Variants of a minibinder against a putative ATP-dependent zinc protease domain-containing protein

Target sequence: MPKKTIGRIDKADFPTLDLFGIDIKIDTGAYTSSIHCHKVLVDNDELVCLFYDEGHPYYNGKEIRFKEYTFAKVKSSNGVVQKRYKVKTTIVLFEKEYSISLTLSTREDMKYPILIGRKFLTKKFIVDVTQKDVSFNNKK

Starting binder sequence: MSYSNYSEQEMDDLSYYLARAFLASPGFSPAAKRRLDRMMNAYMREQVRRGKMDPEDLGDDDDDQ

A model of the two together, with the target as the first chain:
């Protein structure tokens, strides 16, 4: 199938995270996609996540649980390597469901709490940094 | 350190214990943090060898001690 063009930012749904119309940034400088978590803990062999900081418009206070998770090494902007939890979930873009892996970032003060990396973009999208909201604007 | 002889169940158990230790690790001594880091690296390398984890998740680092 021909690759779709995606811009530098968009809006997407993450249905299994109960997040809809969420701002995303396309970050070709990152390999693995990430999401900001206010809080991460382990309960009954599940990873329990609260997304966004309190006071953020998208914060809903819901605990999202993952039975399966793993780890990834992520290089920060200053070159420091850190480990994070990584989970699989579903993103909806261009009215289509895709599988995506997200590392869990507890770093505060992120302008875009969701960053979409090269692993997800590869073989699916062409990135045009001059455009934005291509998926959002194509919705009926 | 090598987990090559662990069963799939033993690797699942190890994943659980590492996840809990990692969550608690901000409170660990520097030596304990380094030990956990080595255990997690070994776990990740074995899961890559088994085809259960993306090799890119190991990062570029050959910095493991």
């Amino acid at each position: 199938m021909p690759k779709k063009t995606i811009g530098r930012i968009d809006k997407a749904d993450f249905p299994t995270l109960d997040l809809f119309g969420i701002d995303i940034k396309i970050d070709t400088g990152a390999y693995t996609s990430s999401i900001h978590c206010h809080k991460v803990l382990v309960d009954n062999d599940e990873l329990v996540c609260l997304f966004y900081d309190e006071g953020h418009p998208y914060y809903n206070g819901k605990e999202i649980r993952f039975k399966e998770y793993t780890f990834a090494k992520v290089k920060s902007s200053n070159g420091v390597v850190q480990k994070r939890y990584k989970v699989k979930t579903t993103i909806v873009l261009f009215e289509k469901e895709y599988s995506i892996s997200l590392t869990l970032s507890t770093r505060e003060d992120m302008k875009y709490p969701i960053l979409i990396g090269r692993k997800f973009l590869t073989k699916k999208f062409i990135v045009d940094v001059t455009q934005k909201d291509v998926s959002f604007n194509n919705k009926k | 350190m090598s987990y090559s002889n662990y069963s799939e169940q033993e690797m699942d158990d190890l994943s659980y214990y590492l996840a809990r230790a990692f969550l608690a690790s901000p409170g660990f001594s520097p030596a304990a943090k380094r030990r956990l880091d080595r255990m997690m690296n070994a776990y990740m390398r074995e899961q890559v060898r088994r085809g259960k984890m993306d090799p890119e998740d190991l990062g570029d680092d050959d910095d493991d001690q």

All complexes were modeled, and the binding outcomes drawn from them are predictions rather than measurements.

1. The binder mutations Y16→K, G59→D and D60→P were flagged for a large predicted affinity gain over the start. In the binder's C-terminal loop, D60 had lacked a stable partner, whereas proline lay against target strand residues K73, V74 and K75. D59 made no lasting contact. In helix 1, K16 kept the tyrosine's contact with target D45 but not V42, and binder R20 gained a salt bridge to D45. This step alone could not apportion the gain. The triple mutant became the incumbent, the design on which further mutations were made.

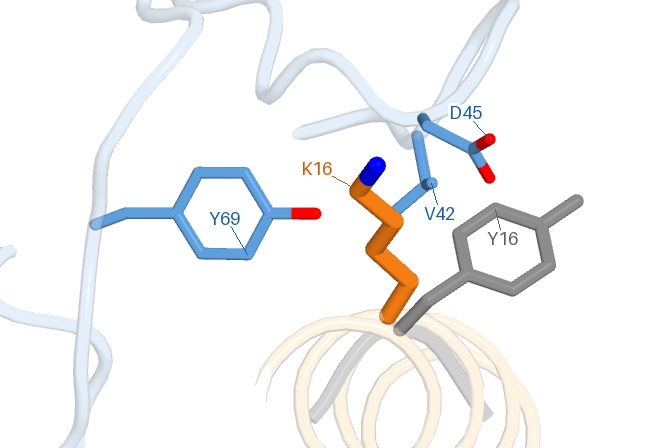
Y16→K beside target V42, D45 and Y69, with the old side chain gray, the new one orange and target residues blue. Each close-up shows one of several predicted models, with close polar atoms joined by dashes; the text follows the consensus of the predictions, so the two can differ.

2. D57→T with D64→L was assessed as a large predicted loss. Binder D57 had formed a salt bridge with target K86, a backbone hydrogen bond with K73 and a contact with A72; threonine only grazed these residues. Binder L64 kept the backbone bond to target G29, suggesting that position 57 was the costlier change. Neither mutation was kept.

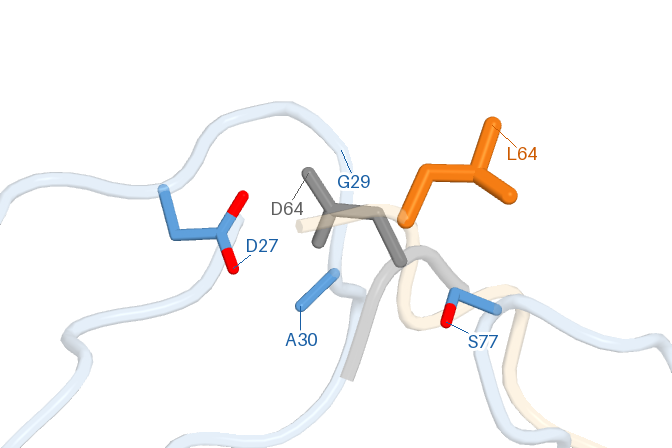
D64→L with target D27, G29, A30 and S77.

3. Relative to the incumbent, D57→I alone sharply lowered predicted affinity. Isoleucine preserved the contact with target A72 and the backbone bond to K73, but could not pair with the charge of K86. Although binder E56 took up that salt bridge, the result implied that the carboxylate was needed at position 57 itself. D57 was retained.

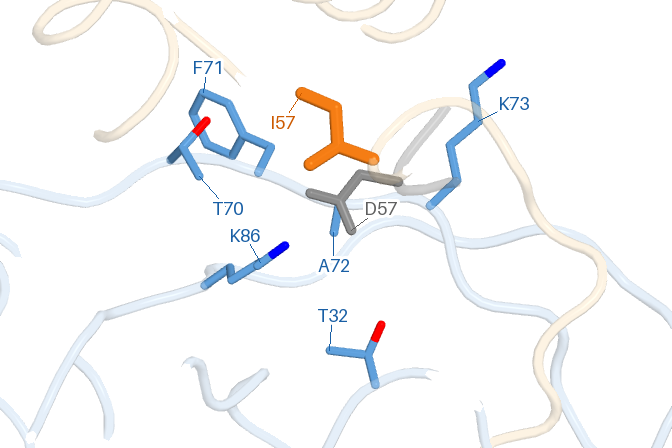
D57→I among target T32, T70, F71, A72, K73 and K86.

4. The result for P60→D was, in short, much weaker predicted binding. The restored aspartate touched target K75 and V81 instead of spanning K73 to K75, and binder D64 lost its backbone bond to target G29. This reversion isolated proline as a contributor in step 1, perhaps because its rigid ring held the loop along the strand. P60 stayed.

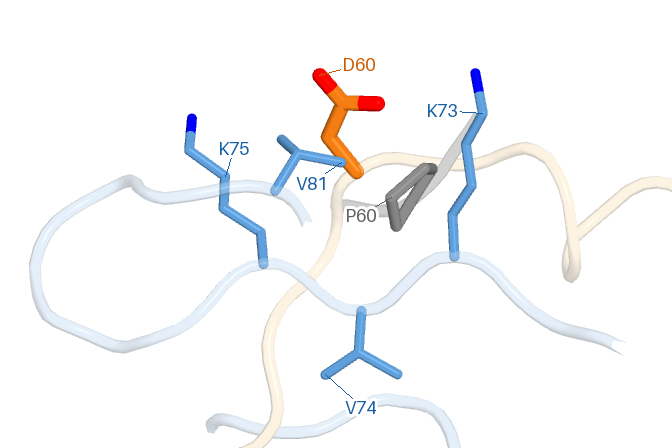
P60→D with target K73, V74, K75 and V81.

5. Modeled binding, given F22→A and M39→Q, dropped steeply. From helix 1, the ring of F22 had covered target F71, K83, R84 and Y85, whereas alanine scarcely reached Y85. Position 39 in helix 2 had no persistent target contact in either form, so the lost aromatic surface was the likelier cause. The incumbent stood.

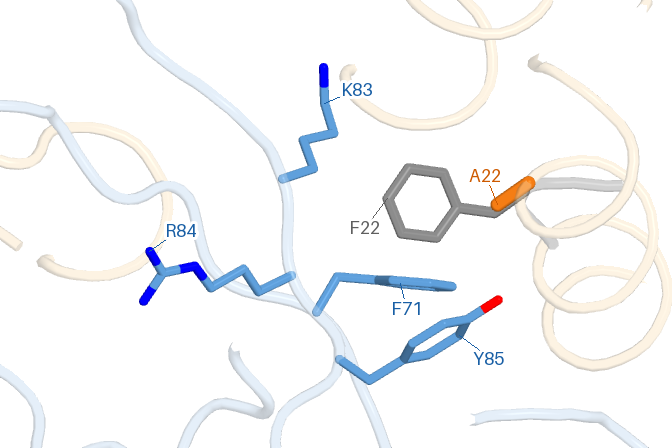
F22→A with target F71, K83, R84 and Y85.

6. D62→E registered as making little difference to predicted affinity. The binder's aspartate had formed a salt bridge with target K75, while the longer glutamate found no regular partner. That ion pair apparently added little, at least while the loop kept its negative charge. The mutation was not adopted.

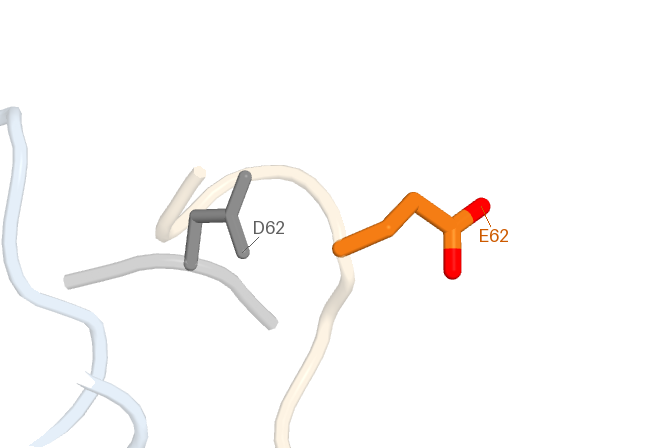
D62→E, with the old binder laid onto the new pose and no target residue near enough to draw.

7. For A19→K, M40→S and M53→F, the computed verdict was a large loss. Binder K19 kept alanine's contact with target Y69 and its backbone bond to Y85, but neighboring R20 and F22 lost contact with target V42 and R84, respectively, possibly through crowding. In helix 2, S40 hydrogen-bonded to target K83 but gave up methionine's nonpolar contact with F71. Binder F53 settled against target T70. The effects could not be separated, and all three were discarded.

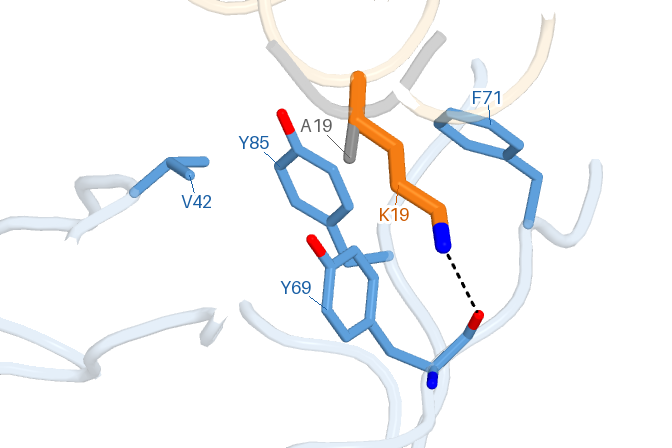
A19→K with target V42, Y69, F71 and Y85.

8. With the incumbent as the baseline, L23→Q and D61→I raised predicted affinity. Leucine had rested on target L41 and V42. Glutamine kept the L41 contact and a backbone bond to Y85 while adding a hydrogen bond to the V42 backbone, which a leucine side chain cannot make. Binder D61 had only brushed target K75 and R118, and I61 had no firm contact, but nearby D63 gained a bond to the target K75 backbone and D64 reached target S77. Either site may have helped, and both mutations were carried forward.

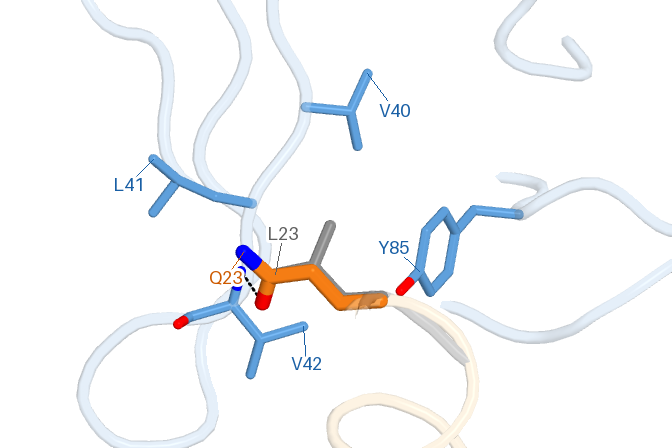
L23→Q with target V40, L41, V42 and Y85.

9. In brief, E56→W with D57→W was expected to bind far more weakly. W56 extended its position's contacts from target Y31 to include T32 and K119, and W57 lay against target T32, A72, K86 and T103. However, the salt bridge to K86 and the backbone bond to K73 disappeared, as did hydrogen bonds from binder D63 and D64. Added bulk seemed a poor substitute for these polar contacts, and the pair was rejected.

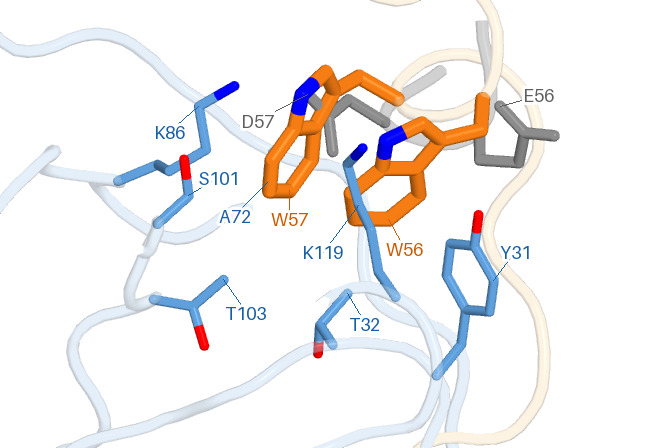
E56→W and D57→W with target Y31, T32, A72, K86, S101, T103 and K119.

10. Predicted binding rose with S15→R. The short serine in helix 1 had only skimmed target F71, whereas arginine both lay against target Y69 and hydrogen-bonded to it. Its long chain and polar tip plausibly suited the tyrosine's ring and polar groups. The gain came despite binder D12 approaching the like-charged target E68, and this variant became the incumbent.

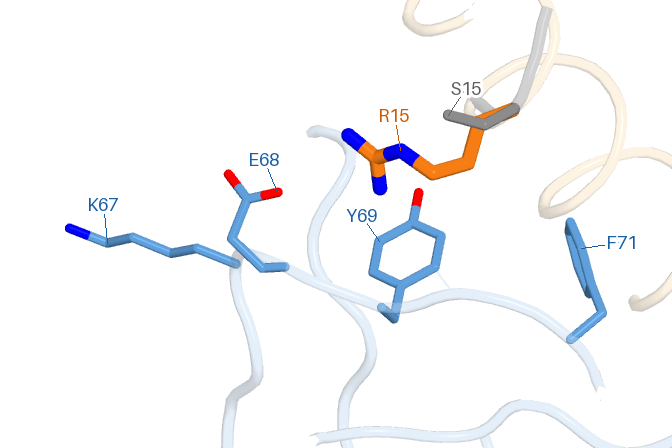
S15→R with target K67, E68, Y69 and F71.

11. F22→I and D62→L were flagged for a large predicted affinity loss. Isoleucine touched target F71 and Y85 but lacked phenylalanine's reach to K83 and R84. Binder D62, which in this incumbent held target R118 through a salt bridge and a backbone hydrogen bond, gave way to a leucine resting on target S76 and S77. Either change could have been responsible, and neither was kept.

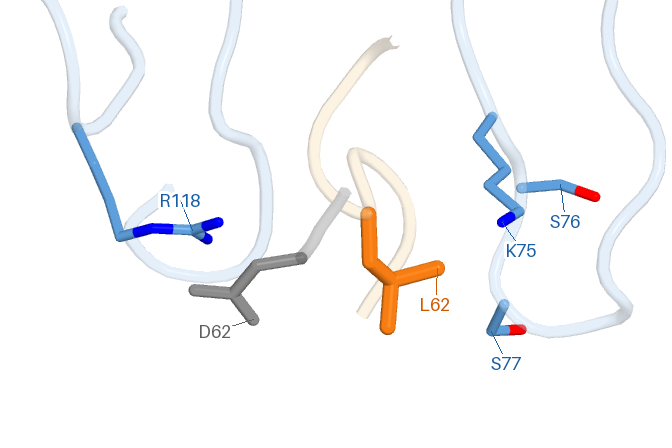
D62→L with target K75, S76, S77 and R118.

12. Evaluation of A19→E with Y43→E returned a large computed loss. E19 hydrogen-bonded to target Y69, but its backbone bond to Y85 was gone, and binder R15 lost its hold on Y69. In helix 2, E43 gave up tyrosine's contact with target F71. Competition for Y69 and the missing aromatic ring were both plausible causes. The incumbent was unchanged.

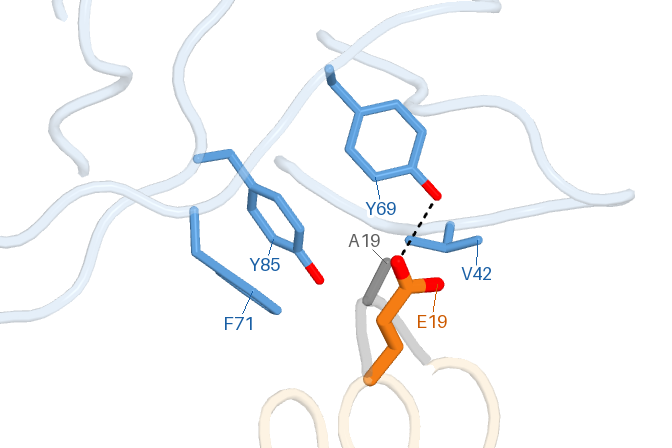
A19→E with target V42, Y69, F71 and Y85.

13. Against the incumbent, F22→M with P60→D lowered predicted affinity. The flexible methionine retained contact with target K83, R84 and Y85 and added F71. D60 exchanged proline's packing along target K73 to K75 for a contact with Y31 and hydrogen bonds to T32 and the K75 backbone. In light of step 4, removing proline was the more likely cause. Both mutations were set aside.

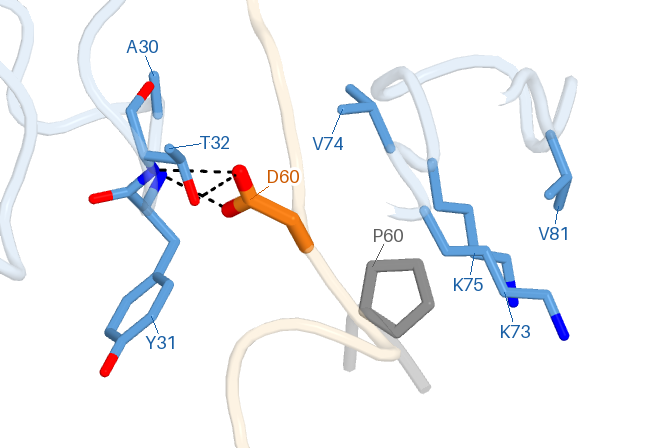
P60→D with target A30, Y31, T32, K73, V74, K75 and V81.

14. The prediction for Y43→R with D54→A was, put simply, far worse binding. The mutations removed a ring that had rested on target F71 and a carboxylate that had paired with target K119. The variant could not be placed reliably on the target, so no new contacts were available to explain the result. It was not pursued.

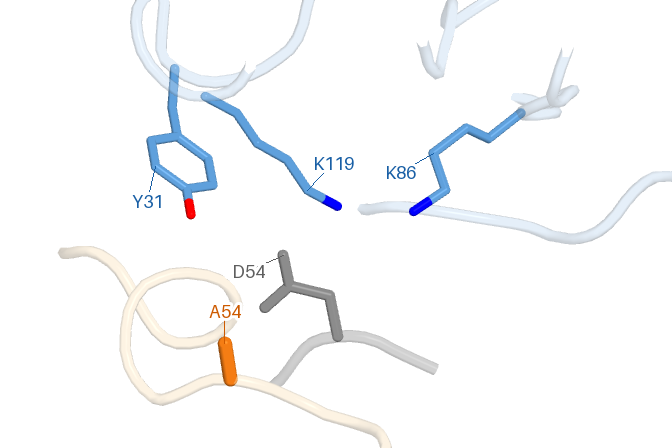
D54→A, with the variant laid onto the earlier design's pose beside target Y31, K86 and K119.

15. Modeled binding, given D54→W, stayed about level. Tryptophan replaced the salt bridge to target K119 with packing against the same lysine, whose long side chain can support an aromatic ring. A negative charge at binder position 54 thus appeared dispensable, at least when another contact took its place. The incumbent kept D54.

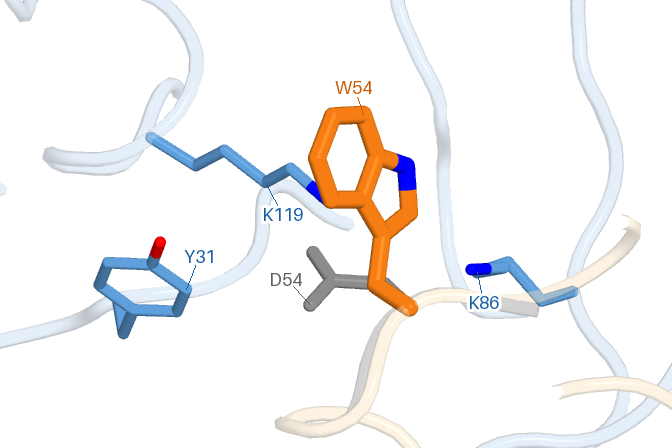
D54→W with target Y31, K86 and K119.

16. N41→W with D57→Y registered as a large loss in predicted affinity. In helix 2, N41 had hydrogen-bonded to target K73 and K83, while tryptophan merely leaned on K73. Y57 touched target T32, K86 and K119 without aspartate's salt bridge or backbone bond, and binder P60 slipped off target V74 and K75. This matched the other replacements of D57, although W41 may have contributed. Neither was retained.

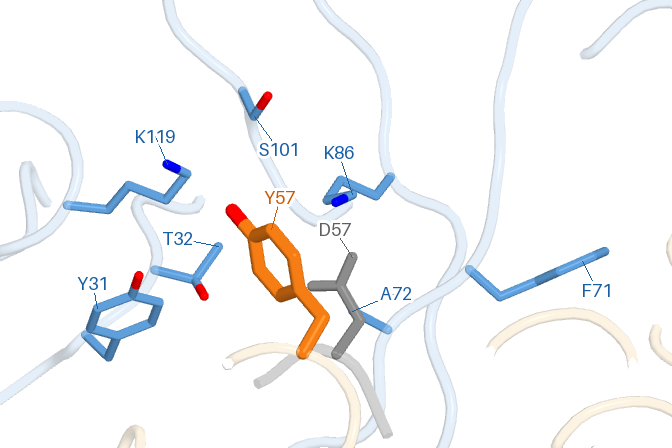
D57→Y with target Y31, T32, F71, A72, K86, S101 and K119.

17. P60→D was assessed alone in the current incumbent, and the computed verdict was a loss. Aspartate made only glancing contact with target K73 and K75. Elsewhere in the loop, D57 left target A72, and D62 and D63 lost hydrogen bonds to target R118 and Y31, respectively. The penalty was milder than in step 4, but again suggested that proline organized the surrounding loop. P60 was kept.

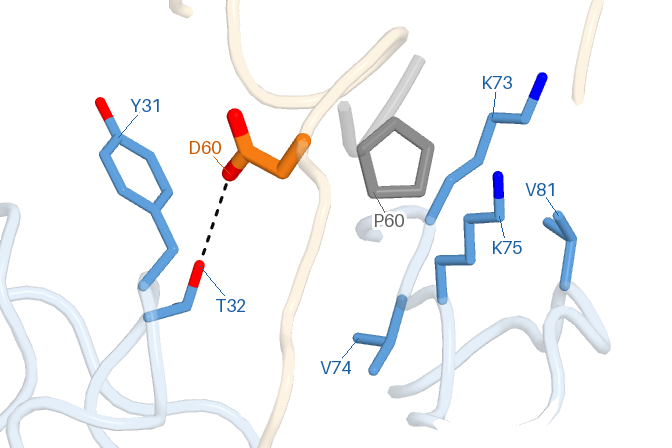
P60→D with target Y31, T32, K73, V74, K75 and V81.

The best design was the incumbent from step 10, which carried S15→R, Y16→K, L23→Q, G59→D, D60→P and D61→I. Its interface was modeled with confidence, and it was predicted to bind far better than the start.

Final binder sequence: MSYSNYSEQEMDDLRKYLARAFQASPGFSPAAKRRLDRMMNAYMREQVRRGKMDPEDLDPIDDDQ

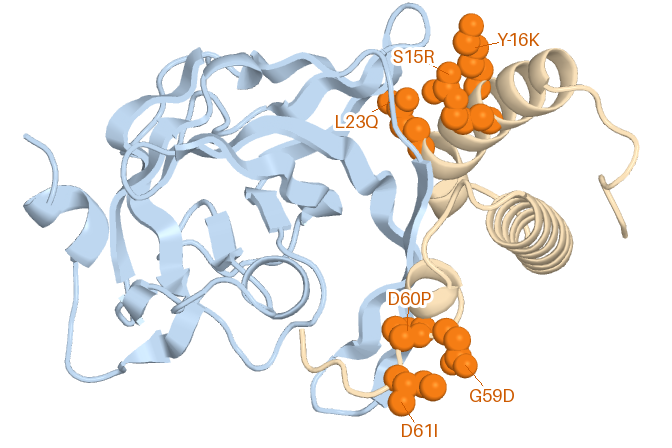
The final complex, with the target pale blue, the binder pale orange and side chains that differ from the start as orange spheres.

Overall, the predictions favored a binder whose helices covered target Y69, F71 and K83 to Y85, and whose acidic loop followed target A72 to K75. Single mutations gave the clearest support to three binder residues: aspartate at 57 to pair with target K86, proline at 60 to lie along target K73 to K75, and arginine at 15 to engage target Y69. Combined mutations pointed less directly to a small residue at binder position 19, large nonpolar or aromatic side chains at 22, 40 and 43, and hydrogen-bonding amides at 23 and 41.

The binder tolerated tryptophan at 54 and glutamate at 62 without predicted benefit. The predictions argued against uncharged replacements for D57, aspartate in place of P60 and, more tentatively, shrinking F22 or placing charged side chains at 19 and 43.